# Mutations in a minibinder against a Nitrosomonadales DUF1778 domain-containing protein

Target, the DUF1778 domain-containing protein: MSKLFKKMPIEAKKISRLEIRLTAIDAAKISASAVMRNLSMSDFMRRAALGRRADVYFETEIVVSLREVAQSIQAIHAAFVKHGIPPPETKIGELLDIARDAMLQLQNL

Starting design, a 67-residue minibinder: MLAKLIKIFLDLFEDLLDWISVEGNSSFSKKAKKALKKAAKKAVAPLKRFWKAYKKLKKEEKKEEDE

Here is the predicted structure of the unmutated complex.
Amino acid sequence: MSKLFKKMPIEAKKISRLEIRLTAIDAAKISASAVMRNLSMSDFMRRAALGRRADVYFETEIVVSLREVAQSIQAIHAAFVKHGIPPPETKIGELLDIARDAMLQLQNL
Amino acid sequence: MLAKLIKIFLDLFEDLLDWISVEGNSSFSKKAKKALKKAAKKAVAPLKRFWKAYKKLKKEEKKEEDE
């Protein structure tokens, strides 16, 4: 992985490279973290090391976890329906609407 | 605006869970009540991950402000 950069215009060429040795377990954890955030391993490590403006990967993690919460709310609705119990549609609808609004705000930041 | 939206969401979700626990006793079978509680408990882990990610985002914003 020591030099896996796409060829870039001369004006944007990266001129420095760092290489580190990792245990297999650490490498797998870092790779999984990068994949979860839709980042290359190099991009993820650079953002983490700089310790700033990690907004993109935090926003992706936030959106993914919020989607999982929304899916859980839908599973609760399905449990009501499966057992023949009228679901509290107002409460469930408000929760899903708010989750959708929050995901849209996070994606449009 | 986002912090207010998240607080409302958490309050409403807690209200839903409380409603399932209290209002369901007389109308629900024990099997149905157990299934609903199980489904609601499955939401706890993603909610905790969401809350942790949101708090990280707020801390990152504060650190950048102090630099």
């Amino acid at each position: 992985m020591s030099k896996l950069f796409k060829k870039m215009p001369i004006e944007a060429k990266k001129i420095s490279r760092l290489e580190i040795r990792l245990t297999a377990i650490d490498a797998a954890k870092i790779s999984a973290s990068a994949v979860m955030r839709n980042l290359s391993m190099s991009d993820f490590m650079r953002r983490a090391a700089l310790g700033r403006r990690a907004d993109v990967y935090f926003e992706t993690e936030i959106v993914v976890s919020l989607r999982e919460v929304a899916q859980s709310i839908q599973a609760i609705h399905a449990a009501f329906v499966k057992h023949g119990i009228p679901p509290p549609e107002t409460k469930i609808g408000e929760l899903l609407d708010i989750a959708r609004d929050a995901m849209l705000q996070l994606q449009n930041l | 605006m986002l912090a207010k939206l998240i607080k409302i969401f958490l309050d409403l979700f807690e209200d839903l869970l409380d409603w399932i626990s209290v209002e369901g006793n007389s109308s629900f079978s024990k099997k149905a009540k157990k299934a609903l509680k199980k489904a609601a408990k499955k939401a706890v882990a993603p909610l905790k991950r969401f809350w942790k990610a949101y708090k990280k985002l707020k801390k990152e914003e504060k650190k950048e402000e102090d630099e």

The site was mostly helical. Nonpolar target residues such as Phe58, Ile62, Val69, Ile76, Phe80 and Leu95 lay among charged ones such as Glu61, Glu68, Lys82 and Lys91. The starting binder had two helices and no reliably predicted placement on the target.

All structures and binding changes were computed by structure prediction, not measured. Each mutant was built on, and compared with, the best design so far.

## Helix 1 and the middle of helix 2

When p.Leu12Ile and p.Phe13Trp were modeled in binder helix 1, the complex was essentially unaffected. Both positions stayed hydrophobic, neither design docked convincingly, and the starting design was kept.

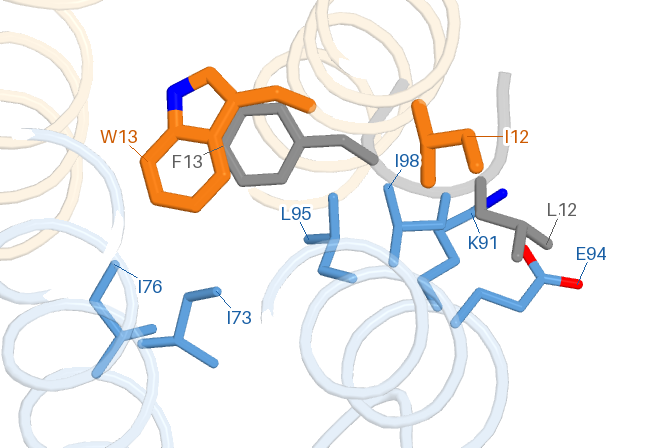
Binder p.Leu12Ile and p.Phe13Trp near target Ile73, Glu94 and Leu95, with old side chains gray, new ones orange and target residues blue. In every panel, a dashed line is a polar contact in that particular model; the description keeps to bonds found in a majority of the models.

Together, p.Ile8Gly and p.Leu16Ile in helix 1 and p.Lys42Arg in helix 2 lowered predicted affinity. Glycine tends to weaken helices, but with no dependable pose the cause could not be traced. The mutant was discarded.

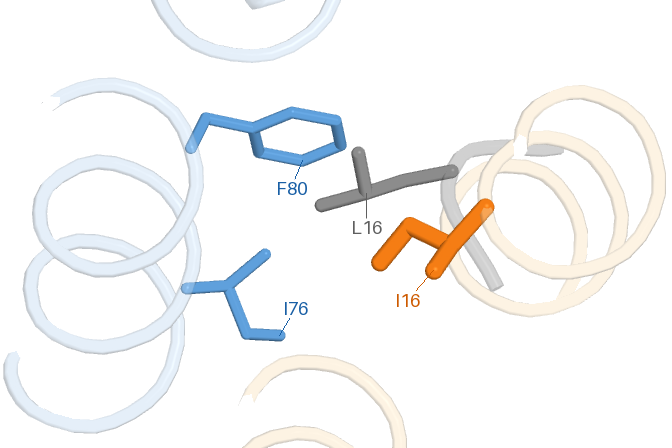
Binder p.Leu16Ile near target Ile76 and Phe80, with the old binder overlaid on the mutant's pose.

Following p.Leu5Glu in helix 1 and p.Ala40Ile in helix 2, the binder was predicted to bind less tightly. The first exchanged a hydrophobic side chain for a charge and the second added bulk. Docking remained too uncertain to explain the loss, and neither was kept.

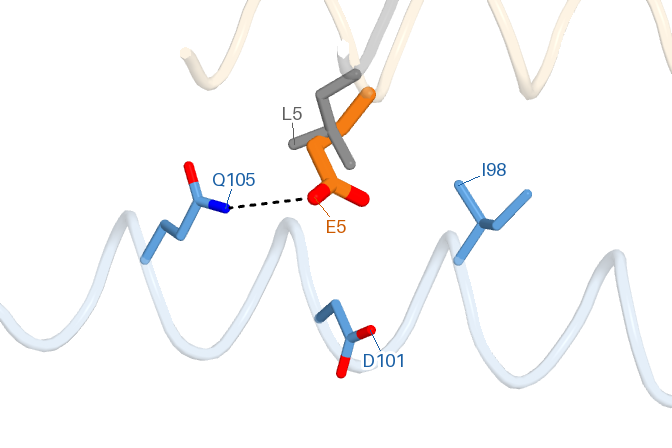
Binder p.Leu5Glu near target Ile98, Asp101 and Gln105, with the old binder overlaid on the mutant's pose.

When p.Trp19Tyr in helix 1 and p.Ala40Glu in helix 2 were modeled, the complex was stabilized. A defined pose emerged, with binder Tyr19 against target Phe80, Pro88 and Lys91, while binder Glu40 only grazed target Ile76. The smaller aromatic ring may have fitted better beside the target's proline-rich loop, although the mutations were not separated. Both were carried forward.

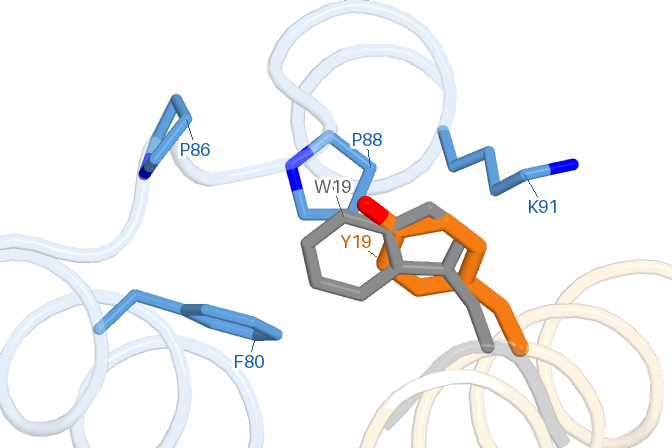
Binder p.Trp19Tyr near target Phe80, Pro86, Pro88 and Lys91, with the old binder overlaid on the mutant's pose.

## Contacts along both helices

The helix 2 pair p.Lys31Tyr and p.Leu36Val reduced predicted affinity. Binder position 31 moved from target His83 to Ala79, and position 36 from target Ala79 and Phe80 to Ile76. The whole pose shifted, separating binder Phe13 and Leu16 from target Ile73 and Ile92, respectively. Valine may have been too short to preserve the earlier packing. The pair was dropped.

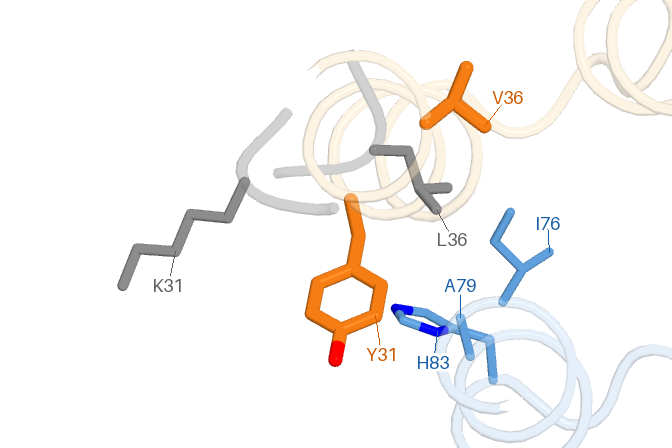
Binder p.Leu36Val and p.Lys31Tyr near target Ile76, Ala79 and His83, with the old binder overlaid on the mutant's pose.

Following p.Met1Tyr at the N-terminus and p.Ala53Asn in helix 2, much weaker binding was predicted. Binder Met1 had only brushed target Gln105, whereas binder Ala53 had rested on target Glu61 and Ile62. The discarded mutant had no reliable pose, possibly because a polar amide suited the surface of target Ile62 poorly.

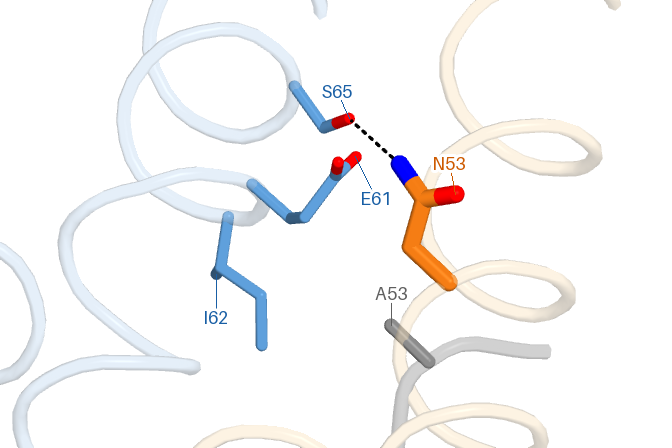
Binder p.Ala53Asn near target Glu61, Ile62 and Ser65.

When p.Glu23Gln in helix 1 and p.Ala53Leu in helix 2 were modeled, the complex became more stable. Binder position 23, previously without a consistent partner, reached target Ile85. Binder Leu53 kept alanine's partners, target Glu61 and Ile62, and probably covered them more fully. Helix 1 also gained packing on target Ile76, Lys91 and Glu94. Both mutations were retained, with their separate contributions unknown.

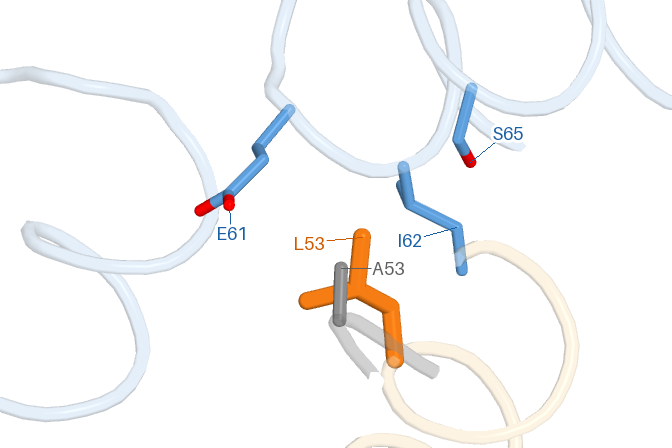
Binder p.Ala53Leu near target Glu61, Ile62 and Ser65.

Combining p.Phe13Ala and p.Ile20Val in helix 1 with p.Ala35Glu in helix 2 raised predicted affinity. Binder position 13 gave up packing on target Ile73 and only skimmed Val69 and Leu95. Binder position 20 kept target Phe80 but lost Ile76. Binder Glu35 still lay against target His83, now with a hydrogen bond to it and a salt bridge to target Lys82. Another salt bridge joined binder Asp15 to target Lys91. The polar pairings may have outweighed the lost packing, or the smaller side chains may have let the helix settle. All three mutations were carried forward.

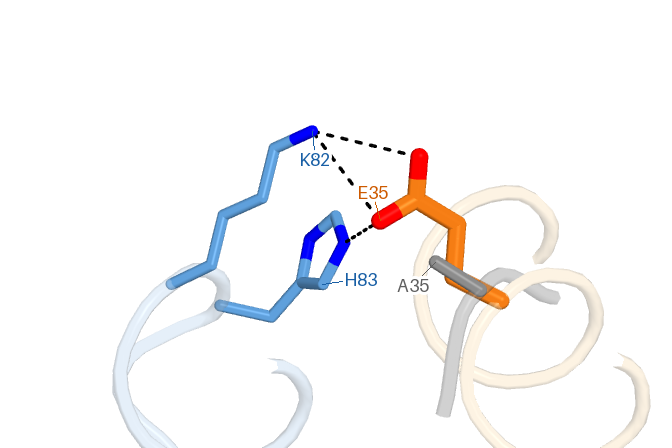
Binder p.Ala35Glu near target Lys82 and His83.

## The Phe58 and Lys91 regions of the target

Following p.Lys56Glu and p.Leu57Tyr, late in helix 2, the binder was expected to bind far less tightly. Binder Lys56 had lain against target Phe58, and binder Leu57 against target Ala54. The mutant could not be placed with confidence and was rejected. Charge reversal near the target's acidic Asp55 and Glu61 was one possible cause.

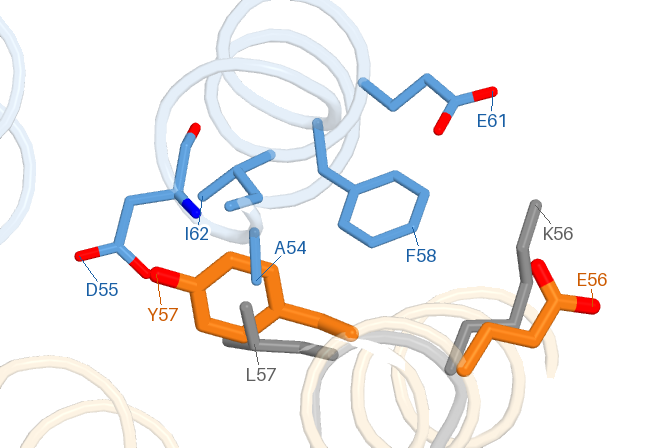
Binder p.Leu57Tyr and p.Lys56Glu near target Ala54, Asp55, Phe58 and Glu61, with the mutant overlaid on the earlier pose.

When p.Leu16Ile in helix 1 was modeled with p.Leu57Tyr, stability was about the same. Binder Ile16 kept target Ile73, Ile92 and Leu95 and added Pro88 and Lys91. Binder Tyr57 left target Ala54 for Phe58 and Ile62, and binder Leu2 lost target Asp55. The pair was not adopted, but tyrosine's tolerance here pointed to Glu56 as the likelier problem in the preceding mutant.

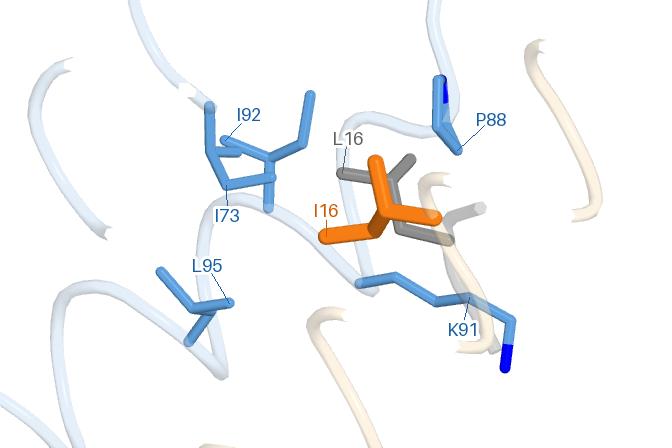
Binder p.Leu16Ile near target Ile73, Pro88, Lys91, Ile92 and Leu95.

Pairing p.Asp15Glu in helix 1 with p.Lys56Glu sharply lowered predicted affinity. Binder position 15 kept its salt bridge to target Lys91, and position 56 still touched target Phe58, but binder Leu2 and Leu57 lost target Asp55 and Ala54, respectively. The mutant was rejected. Both Glu56 mutants had fared very poorly, consistent with repulsion by this acidic region.

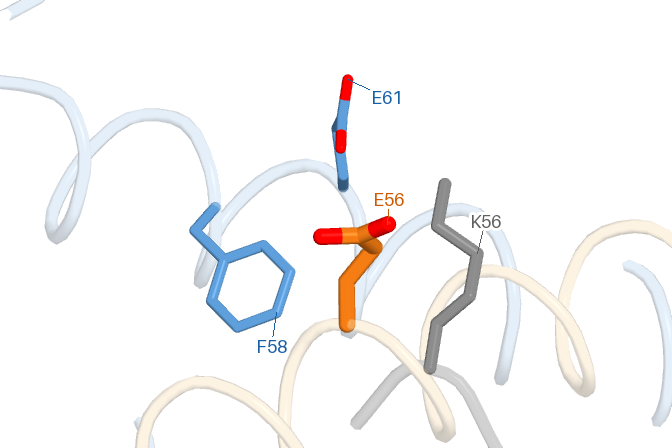
Binder p.Lys56Glu near target Phe58 and Glu61.

## The hydrophobic center and its margins

Following p.Phe9Tyr in helix 1 and p.Ala43Gly in helix 2, looser binding was predicted. Binder Phe9 had nestled among target Leu66, Val69, Ile73, Leu95, Ile98 and Ala99. Tyrosine lost target Ile73 but hydrogen-bonded to the backbone of Leu66 and Ala70. Binder position 43 lost a light touch on target Ile76, and binder Asp15 lost its salt bridge. Burying a hydroxyl or loosening the helix with glycine may have cost more than the hydrogen bonds returned. Neither mutation was kept.

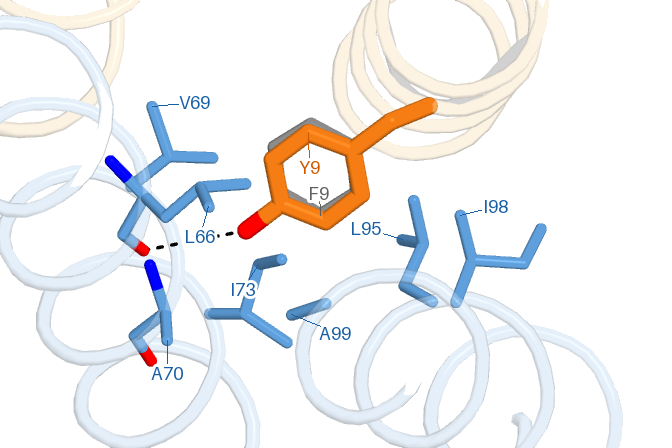
Binder p.Phe9Tyr among target Leu66, Val69, Ala70, Ile73, Leu95 and Ile98.

When p.Leu16Pro in helix 1 was modeled with p.Leu53Val and p.Leu57His in helix 2, the complex was strongly destabilized. The three binder leucines had covered target Ile73, Ile92 and Leu95; Phe58, Glu61 and Ile62; and Ala54, respectively. No trustworthy pose remained, and the mutant was dropped. Proline probably disrupted helix 1, though the other mutations may have contributed.

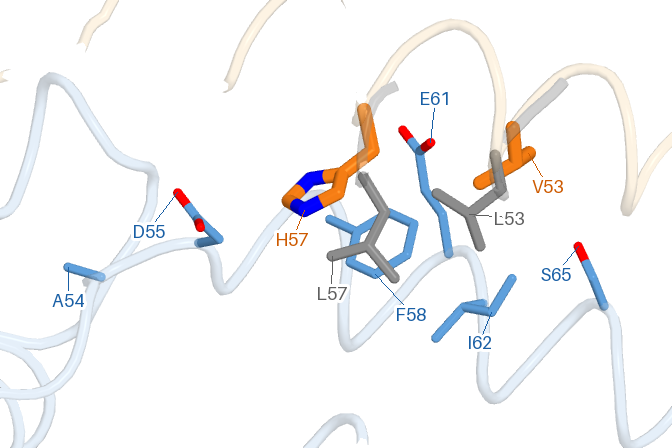
Binder p.Leu53Val and p.Leu57His near target Ala54, Phe58, Glu61 and Ile62.

On its own, p.Leu16Ile raised predicted affinity. Binder Ile16 again added target Pro88 and Lys91 to leucine's partners, and binder Ile8 and Leu12 gained packing, although binder Phe9, Tyr19 and Lys31 lost some. The branched side chain apparently fitted this pocket better, and the mutation was carried forward. In its earlier appearances, the accompanying mutations or the undocked background may have masked the benefit.

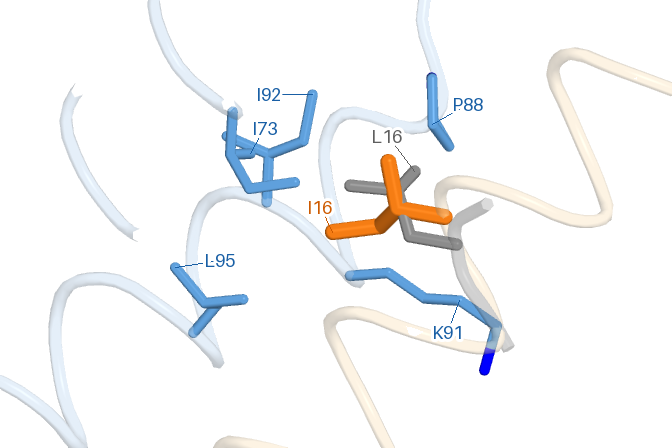
Binder p.Leu16Ile among target Ile73, Pro88, Lys91, Ile92 and Leu95.

Following p.Pro46Ile in helix 2, the binder was predicted to hold the target less tightly. Isoleucine kept proline's contact with target Glu68 and added Val69, but binder Leu2, Ile6 and Ile8 lost target Asp55, Ile62 and Ile98, respectively. Proline may have shaped helix 2 in a way that helped seat both helices, and it was retained.

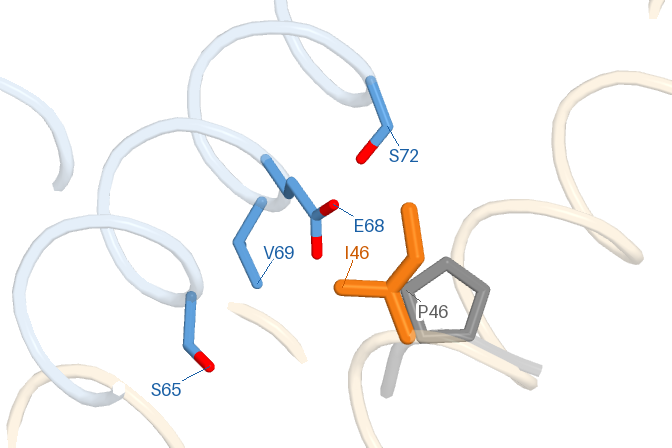
Binder p.Pro46Ile near target Ser65, Glu68, Val69 and Ser72.

When p.Ile8Arg and p.Asp15Glu were modeled in helix 1, stability barely changed. Binder Arg8 still lay on target Ile98 and added a salt bridge to Glu94, while binder Glu15 preserved the bridge to target Lys91. Lost contacts with target Ala54 and Asp55 may have offset any gain. The pair was not adopted, but the tolerance of Glu15 further implicated Glu56 in the earlier losses.

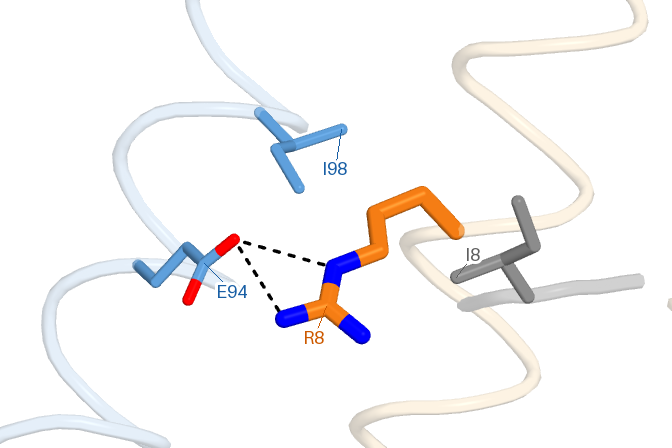
Binder p.Ile8Arg near target Glu94 and Ile98.

The helix 2 mutations p.Arg49Asn, p.Phe50Trp and p.Glu64Asn greatly lowered predicted affinity. Binder position 49 lost its salt bridge to target Glu68, and position 64 its hydrogen bonds to the backbone of target Arg53 and Ala54. Binder Phe50 had spanned target Ile62, Ser65, Leu66 and Val69, whereas tryptophan, perhaps too bulky, kept only Ser65. Any of these losses could have mattered, and the mutant was rejected.

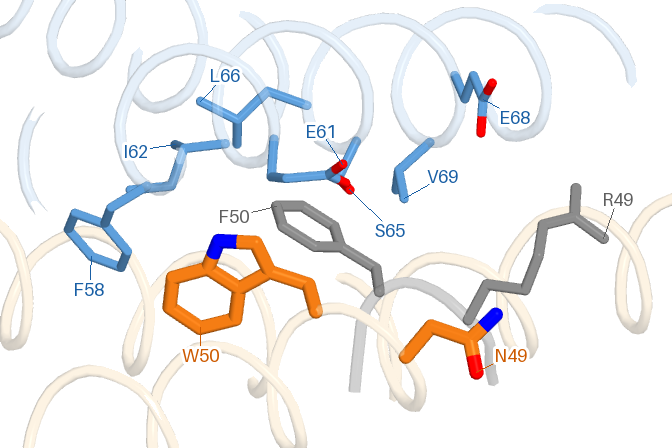
Binder p.Phe50Trp and p.Arg49Asn near target Ile62, Ser65, Leu66, Glu68 and Val69.

## The overall interface

Best design overall: MLAKLIKIFLDLAEDILDYVSVQGNSSFSKKAKKELKKAEKKAVAPLKRFWKLYKKLKKEEKKEEDE

It carried p.Phe13Ala, p.Leu16Ile, p.Trp19Tyr, p.Ile20Val, p.Glu23Gln, p.Ala35Glu, p.Ala40Glu and p.Ala53Leu. Its interface was confidently modeled, and its predicted binding far exceeded that of the starting design.

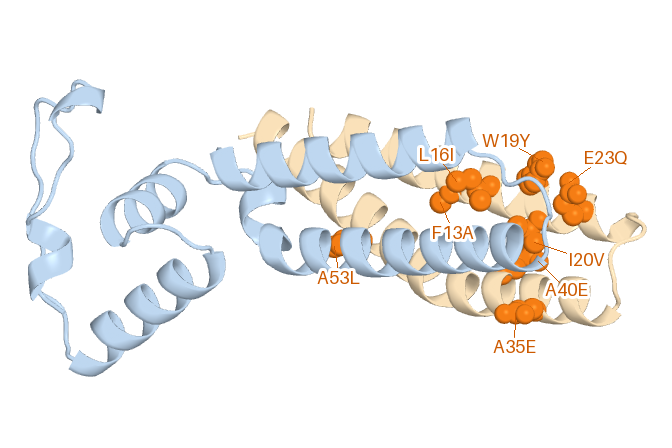
The final complex, with the target pale blue, the binder pale orange and side chains that differ from the start as orange spheres.

The predictions favored closely fitted nonpolar side chains along the target's helices. Binder Phe9 and Phe50 covered the area around target Leu66 and Val69, binder Ile16 the pocket at target Ile92 and Leu95, and binder Leu53 target Phe58 and Ile62. Binder Tyr19, Val20 and Leu36 gathered around target Phe80, with Tyr19 also hydrogen-bonding to the backbone of target Pro86. Isoleucine at binder position 16 was the only gain isolated to a single mutation.

At the margins, the favored designs had complementary charges: an acid at binder position 15 for target Lys91, Glu35 for target Lys82, and Arg49 for target Glu68. Binder Lys56 lay beside the target's acidic region, and binder Glu64 bonded to the target backbone.

The predictions argued against replacing binder Pro46 with isoleucine. From combined mutants, they also disfavored an acid at binder position 56, asparagine at 53, proline at 16, glycine within the helices, and bulkier or more polar rings at 9 and 50.